# An antibody Fv against a bacterial DUF2442 domain-containing protein

An arginine stands out on a helix near the C-terminal end of the target, a bacterial DUF2442 domain-containing protein. Both chains of the starting antibody Fv meet this residue, through a salt bridge, a hydrogen bond and the rings of two prolines.

Target sequence: MEQLLDVITVTTHTNYTLELVFENGERRIFDMKPFFDKKPFTKLFNSPLFFKASVQYGTVVWPGNLDIAPETLWRRSVPA

Starting design: VH: QITLKESGPTLVKPTQTLTLTCTFSGFSLSFSGEEVSWIRQPPGKALEWLASILGRTFYEYNPSLKSRLTVTKDTSKNQVVLTMTNMDPVDTATYYCARPDPPGFAVWGQGTLVTVSS VL: DIQMTQSPSSLSTSVGDRVTITCRASQDIFSLLAWYQQKPGKAPKLLIYDASKRASGVASRFSGSGSGTDFTFTISSLQPEDVATYFCQQQMGLPITFGQGTKLEIK

Backbone model:
Amino acid sequence: MEQLLDVITVTTHTNYTLELVFENGERRIFDMKPFFDKKPFTKLFNSPLFFKASVQYGTVVWPGNLDIAPETLWRRSVPA
Amino acid sequence: QITLKESGPTLVKPTQTLTLTCTFSGFSLSFSGEEVSWIRQPPGKALEWLASILGRTFYEYNPSLKSRLTVTKDTSKNQVVLTMTNMDPVDTATYYCARPDPPGFAVWGQGTLVTVSS
Amino acid sequence: DIQMTQSPSSLSTSVGDRVTITCRASQDIFSLLAWYQQKPGKAPKLLIYDASKRASGVASRFSGSGSGTDFTFTISSLQPEDVATYFCQQQMGLPITFGQGTKLEIK
Repeated sequence: MEQLLDVITVTTHTNYTLELVFENGERRIFDMKPFFDKKPFTKLFNSPLFFKASVQYGTVVWPGNLDIAPETLWRRSVPA
Repeated sequence: QITLKESGPTLVKPTQTLTLTCTFSGFSLSFSGEEVSWIRQPPGKALEWLASILGRTFYEYNPSLKSRLTVTKDTSKNQVVLTMTNMDPVDTATYYCARPDPPGFAVWGQGTLVTVSS
Repeated sequence: DIQMTQSPSSLSTSVGDRVTITCRASQDIFSLLAWYQQKPGKAPKLLIYDASKRASGVASRFSGSGSGTDFTFTISSLQPEDVATYFCQQQMGLPITFGQGTKLEIK
């Protein structure tokens, strides 16, 4: 089924991965480490802010208007 | 059904700045992160990724072209805009905007050929 | 950067034949690979994503397999409308990279 997929839940892990459940029921693991040298995500490395991720408007959002598109979260994650 | 359409000049002189617009239909761009990419293809050659919007404040560029590229989003016009400075004849290509839905680029504009010539 | 090496660069074969195209990634991309068909003057069309999943509306004669670094795209029985260039694309890293393409011809 080719549809826009919203993120339903996010769980952050101490190894800087996101455990994601999408609206189609798929559970996937997204590795944030490659992004920590890229603006705007440099703020999240070695910061309690990383663990304040939440789901808003169908994707993962951090304090400070940081988000990643749900399509990006899906295409770059691996099945759990 | 979401569709994308590229628009802008088809002929540009060397050293000029190219501005291309990707207009969305069947979907309203928001301030939040929708993934959109600009990809070009020189005649007879492989596709080359230029830039992507990957989140509200998360933009990435092809490192070999980064100093020449800017991507902006204009939600009031439902558009994503590519600017590429200092155009050269080697930049002659068909320019596409595209997005994944699902993984892989499932949605493409029809493309616009930009010729860089004096 | 993740380099994609595709082979063969061109292929000429008969209607009804089985076609196989391979793509190798320079590092492990798990199953995060897409395949496209592109006809002259047209945008690429997504056929396969996540190595083996067919995009909506894609004929069942198109399939993909593989994981890690080695991937295969197959047309089980070539049809005249399948004349096109075929590309792989890794879905994993930035910069986004594509294979060089395989030009497929009949006869």

Every structure and outcome here is computed, and none is measured. Antibody residues are marked HC (heavy chain) or LC (light chain), and unmarked residues belong to the target. Numbering is sequential along each chain, which makes the arginine Arg75. Each round alters the working design, the best so far, and is compared with it.

Round 1. Alanine goes in place of HC Pro103, a CDR-H3 residue that rests against Trp74 and Arg75. Predicted binding is greatly reduced, and the starting design stays. The variant cannot be placed on the target with confidence, so its contacts are unknown. The proline probably supplies both a packing surface and a restraint on the loop.

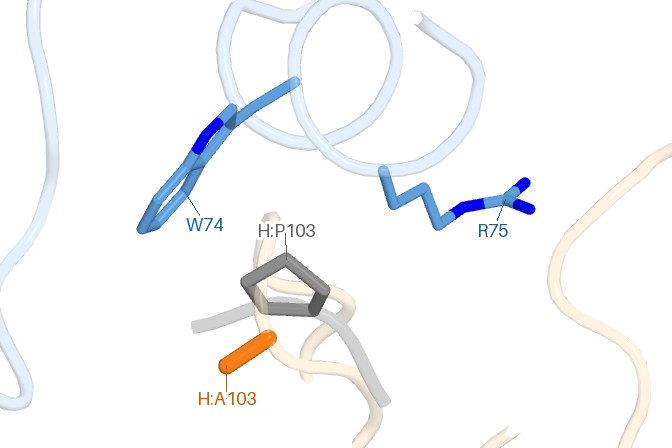
Alanine in place of HC Pro103, overlaid on the earlier pose, with the old side chain gray, the new one orange, and target residues Trp74 and Arg75 blue. These views use one predicted model apiece and draw its polar contacts as dashes; the description keeps to bonds found in a majority of the models.

Round 2. Serine is put in place of HC Phe58 in CDR-H2, whose ring lies among Phe35, Lys38, Pro40 and Phe41. The result is a large reduction in predicted binding, and phenylalanine is kept. No reliable model of the complex emerges. A small polar side chain presumably leaves this mostly hydrophobic patch uncovered.

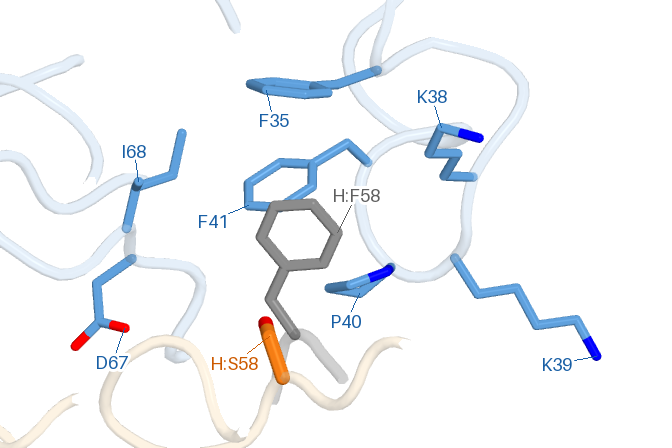
Serine in place of HC Phe58, overlaid on the earlier pose beside Phe35, Lys38, Pro40 and Phe41.

Round 3. This round pairs lysine in place of HC Arg56 (CDR-H2) with leucine in place of LC Phe30 (CDR-L1). The arginine hydrogen-bonds to Asn65 and, through its backbone, to Asp67, while the phenylalanine touches Val78. Predicted binding is sharply reduced, and both substitutions are dropped. The variant's placement is uncertain. Each exchange keeps charge or hydrophobicity but gives up a flat group, and either could be responsible.

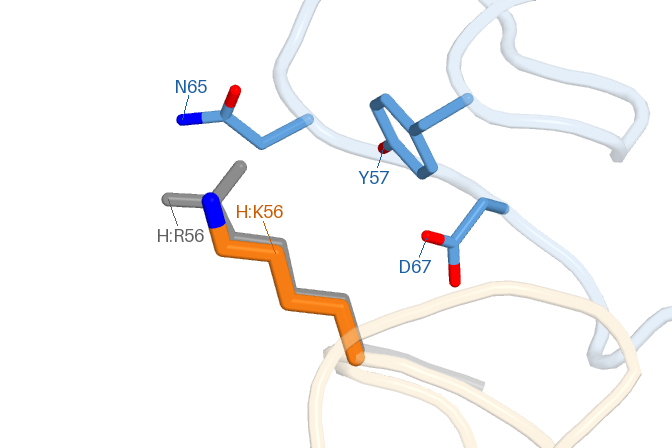
Lysine in place of HC Arg56, overlaid on the earlier pose near Tyr57, Asn65 and Asp67.

Round 4. Tryptophan goes in place of LC Met92 in CDR-L3, whose backbone hydrogen-bonds to Arg76. Predicted binding is improved, and the variant becomes the working design. The backbone bond survives, and the new residue also lies against Pro34 and Arg76. The broad indole likely adds packing that the slender methionine does not provide.

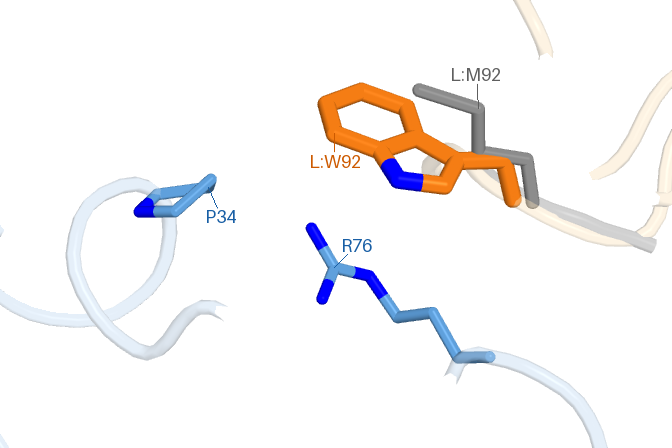
Tryptophan in place of LC Met92, with Pro34 and Arg76.

Round 5. Histidine in place of HC Asp101 (CDR-H3) comes with glutamine in place of LC Pro95 (CDR-L3). The aspartate touches Gln3, and the proline has no consistent target contact. The pair improves predicted binding, and both are carried forward. Histidine meets Glu2 and Gln3 and hydrogen-bonds to the Gln3 backbone, while the new glutamine only grazes Lys38. HC Glu35 gains contacts with Glu71 and Thr72, although some packing is lost elsewhere. Removing a negative charge near Glu2 may help, but neither substitution is tested alone.

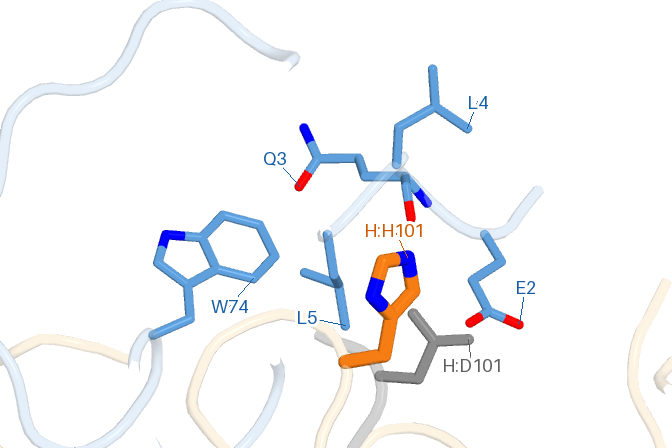
Histidine in place of HC Asp101, with Glu2, Gln3, Leu4, Leu5 and Trp74.

Round 6. CDR-H2 receives serine in place of both HC Gly55 and HC Phe58. The glycine skims Asp67, Ile68 and Ala69, and the phenylalanine covers Phe35, Lys38, Pro40 and Phe41. Predicted binding is reduced, so neither serine is kept. HC Ser55 fits against Asp67 and Ile68 and bonds to the Asp67 backbone, but HC Ser58 reaches only Phe41. In light of round 2, the lost aromatic packing probably outweighs the new contacts.

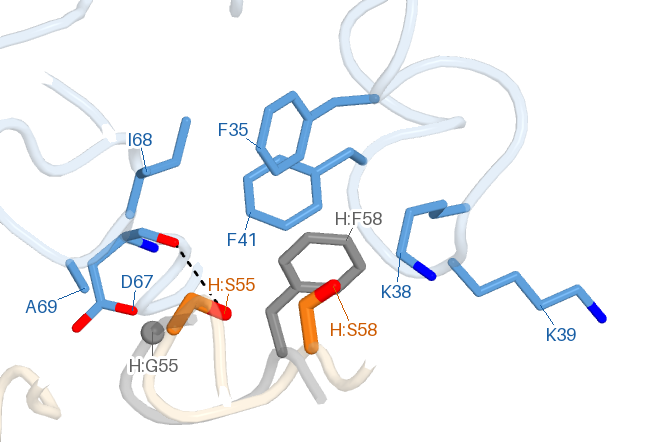
Serines in place of HC Gly55 and HC Phe58, with Phe35, Lys38, Phe41, Asp67, Ile68 and Ala69.

Round 7. Threonine goes in place of HC Ser32 (CDR-H1), which brushes Asp67, and aspartate returns in place of HC His101, which engages Glu2 and Gln3. Predicted binding is essentially unchanged, and the working design stands. Threonine reaches Tyr57 and HC Phe27 meets Leu4, while the aspartate has only a glancing contact with Trp74. A gain and a loss may cancel, or both substitutions may matter little.

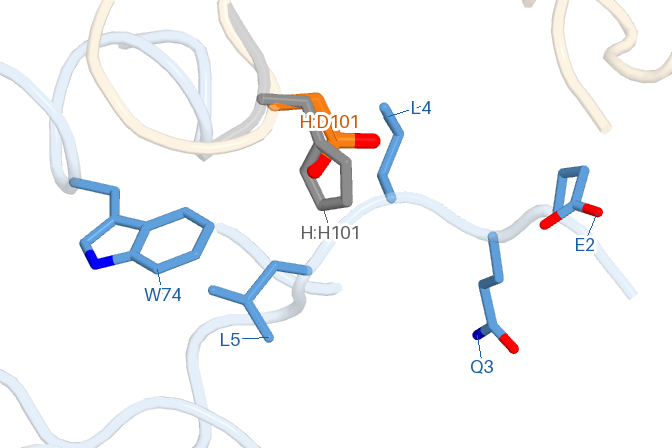
Aspartate in place of HC His101, with Glu2, Gln3, Leu4, Leu5 and Trp74.

Round 8. Asparagine in place of HC Pro100 (CDR-H3) is combined with aspartate in place of LC Leu94 (CDR-L3). The proline lies against Arg75, and the leucine against Phe35 and Lys38. Together the substitutions greatly reduce predicted binding and are set aside. The aspartate forms a salt bridge with Lys38, but the asparagine hardly reaches Glu71 and Arg75. The antibody shifts, and HC Glu35 loses hydrogen bonds to Glu71 and Thr72. One new ion pair apparently cannot repay the lost packing, though the cost cannot be divided between the two sites.

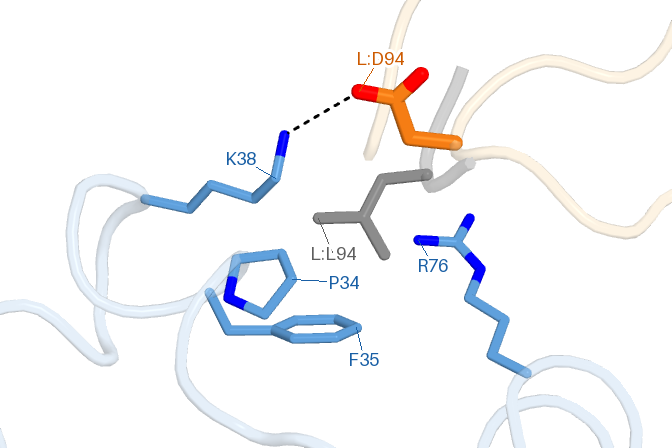
Aspartate in place of LC Leu94, with Pro34, Phe35, Lys38 and Arg76.

Round 9. Arginine is put in place of LC Gly93 in CDR-L3, whose backbone hydrogen-bonds to Arg75. Predicted binding is strongly reduced, and glycine stays. The bond disappears, and the new side chain makes only marginal contact with Pro34, Arg75 and Arg76. A bulky cation probably fits poorly beside two target arginines, and the loop may also need glycine's conformational freedom.

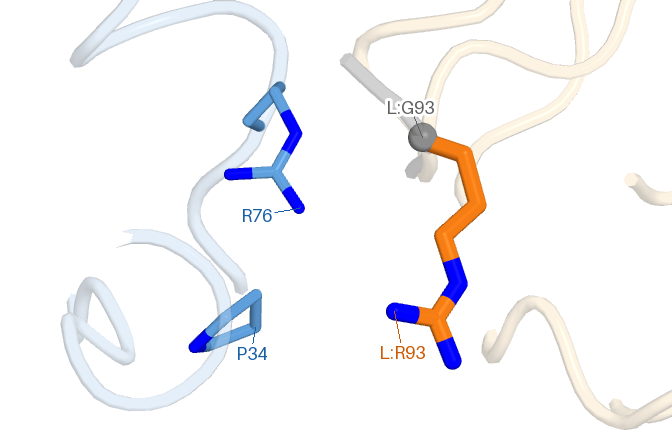
Arginine in place of LC Gly93, with Pro34 and Arg76.

Round 10. Tyrosine goes in place of HC Pro100, which touches Arg75, and glycine in place of LC Leu32 (CDR-L1), which spans Arg76, Ser77 and Val78. A reduction in predicted binding follows, and neither is retained. Tyrosine lies along Glu71 and Arg75, whereas glycine makes no lasting contact. HC Glu34 and HC His101 gain hydrogen bonds to Glu71, but HC Glu35 loses bonds to Glu71 and Thr72. Either this rearrangement or the missing leucine could explain the result.

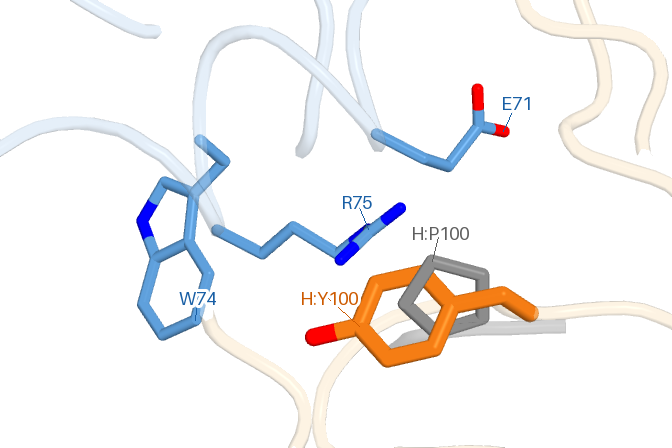
Tyrosine in place of HC Pro100, with Glu71, Trp74 and Arg75.

Round 11. Tyrosine in place of HC Pro100 is now paired with aspartate in place of HC His101. The proline contacts Arg75, and the histidine Glu2 and Gln3. Predicted binding is greatly reduced, leaving the working design as it is. Tyrosine again meets Glu71 and Arg75, but the aspartate sits near the like charge of Glu2, and HC Arg99 loses its salt bridge to Glu71. Repulsion and a disturbed loop may compound each other, since the same aspartate is tolerated in round 7.

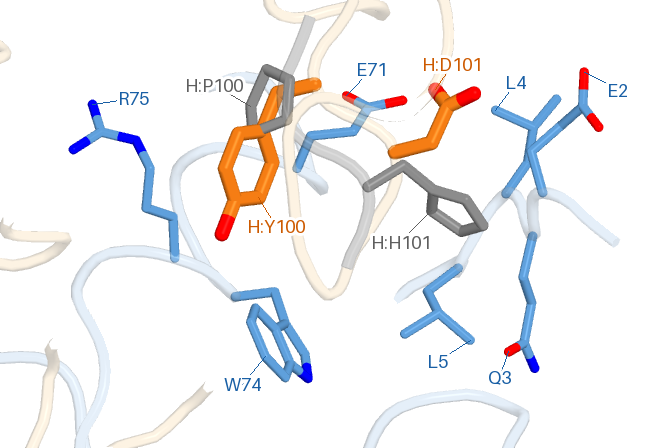
Tyrosine in place of HC Pro100 and aspartate in place of HC His101, with Glu2 to Leu5, Glu71, Trp74 and Arg75.

Round 12. Arginine goes in place of HC Phe58, the ring that contacts Phe35, Lys38, Pro40 and Phe41. The substitution sharply reduces predicted binding and is discarded. No dependable arrangement of the complex is found. Size alone seems insufficient here, as a long charged side chain, like the small polar serine, is a poor match for a hydrophobic patch. Nearby Lys38 may also repel it.

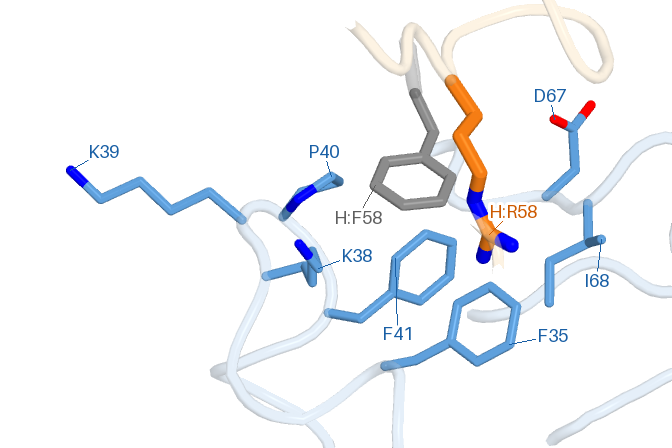
Arginine in place of HC Phe58, overlaid on the earlier pose beside Phe35, Lys38, Lys39, Pro40 and Phe41.

Round 13. Glutamine is put in place of HC Leu54 in CDR-H2, which shares a backbone-to-backbone hydrogen bond with Ala69. Predicted binding is about the same, and leucine remains. Glutamine preserves the bond and adds contact with Thr72. The position probably tolerates the exchange because its main interaction does not involve the side chain.

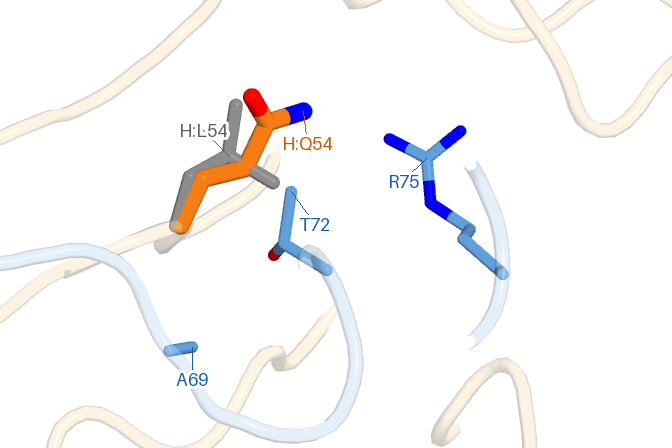
Glutamine in place of HC Leu54, with Ala69, Thr72 and Arg75.

Round 14. Asparagine goes in place of HC Ser32, which lightly touches Asp67. This improves predicted binding, and asparagine joins the working design. It settles against Tyr57, and the backbone of neighbouring HC Gly33 gains a hydrogen bond to Asp67. Both contacts plausibly contribute. Threonine in round 7 also reaches Tyr57, but without that bond and alongside a second substitution.

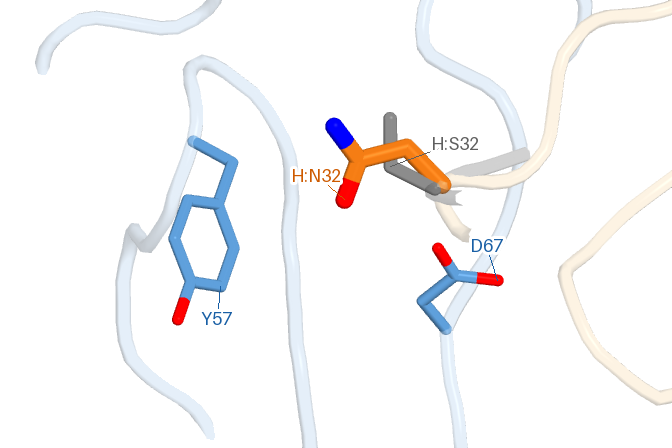
Asparagine in place of HC Ser32, with Tyr57 and Asp67.

Round 15. Phenylalanine is put in place of HC Pro100, which now rests against both Glu71 and Arg75. Predicted binding is greatly reduced, and proline is retained. The aromatic ring touches Glu71, Trp74 and Arg75, yet HC Arg99 loses its packing with Glu71, HC Pro103 parts from Trp74, and HC Gly33 loses its bond to Asp67. Every variant lacking this proline fares worse, which suggests that it holds its neighbours in position.

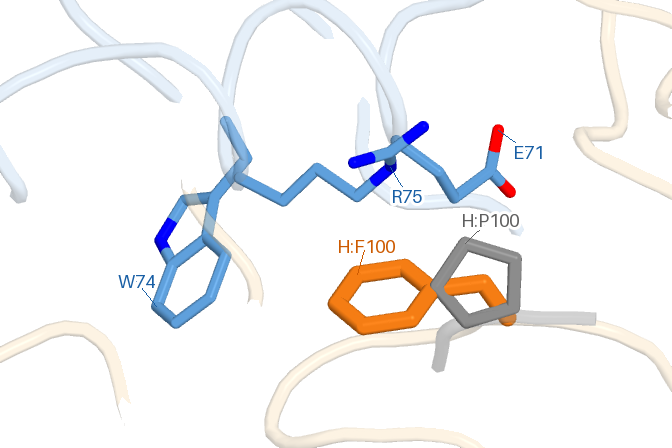
Phenylalanine in place of HC Pro100, with Glu71, Trp74 and Arg75.

Round 16. Tyrosine in place of HC Gly33 (CDR-H1) accompanies glutamine in place of HC Pro102 (CDR-H3). The glycine backbone bonds to Asp67, and the proline lies against Trp74. Predicted binding is reduced, and neither substitution is adopted. The tyrosine contacts Tyr57, Thr59 and Asp67 but lacks the backbone bond, and the glutamine scarcely reaches Trp74. HC Asn32 leaves Tyr57, while HC Arg56 and LC Gly93 lose hydrogen bonds to Asn65 and Arg75, respectively. Crowding in CDR-H1, a looser CDR-H3 or both may be the cause.

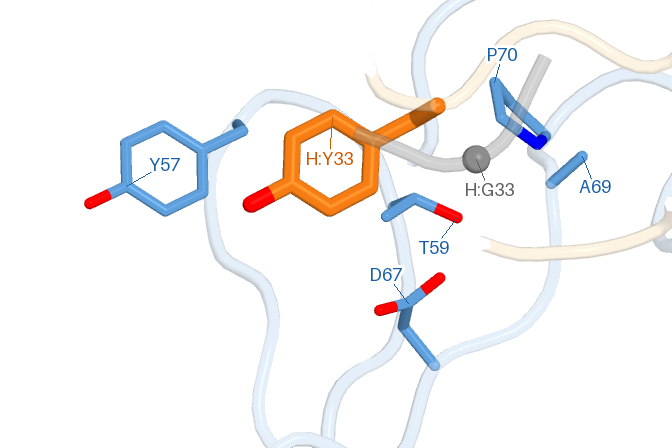
Tyrosine in place of HC Gly33, with Tyr57, Thr59, Asp67, Ala69 and Pro70.

The best design overall is that of round 14, carrying HC Asn32, HC His101, LC Trp92 and LC Gln95. Its predicted binding is greatly improved over the start, and its interface is modelled with confidence.

Final design: VH: QITLKESGPTLVKPTQTLTLTCTFSGFSLSFNGEEVSWIRQPPGKALEWLASILGRTFYEYNPSLKSRLTVTKDTSKNQVVLTMTNMDPVDTATYYCARPHPPGFAVWGQGTLVTVSS VL: DIQMTQSPSSLSTSVGDRVTITCRASQDIFSLLAWYQQKPGKAPKLLIYDASKRASGVASRFSGSGSGTDFTFTISSLQPEDVATYFCQQQWGLQITFGQGTKLEIK

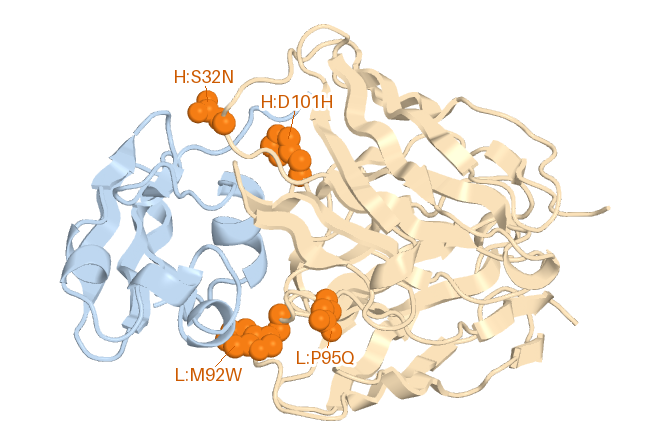
The whole final complex, with the target pale blue, the antibody pale orange and the side chains that differ from the start as orange spheres.

The predictions favor a binder that encloses the helix around Arg75. HC Glu35 pairs with Arg75 and HC Arg99 with Glu71, although neither antibody residue is varied. Compact prolines are favored at HC 100 and HC 103, and less certainly at HC 102. On the light chain, the preference is for tryptophan at LC 92 and glycine at LC 93, whose backbones bond to Arg76 and Arg75. LC Phe30, LC Leu32 and LC Leu94 add hydrophobic packing, though each is tested only in a pair.

Away from that helix, the models favor an aromatic ring at HC 58 for the patch around Phe35 and Phe41, and asparagine at HC 32 beside Tyr57. Paired substitutions give weaker support to HC Gly33 and HC Arg56 near Asp67, and to HC His101 at the target's N-terminus. HC 54 accepts either leucine or glutamine. The predictions disfavor polar or charged residues at HC 58, a bulky cation at LC 93, and replacement of the CDR-H3 prolines, even by larger rings that touch more of the target.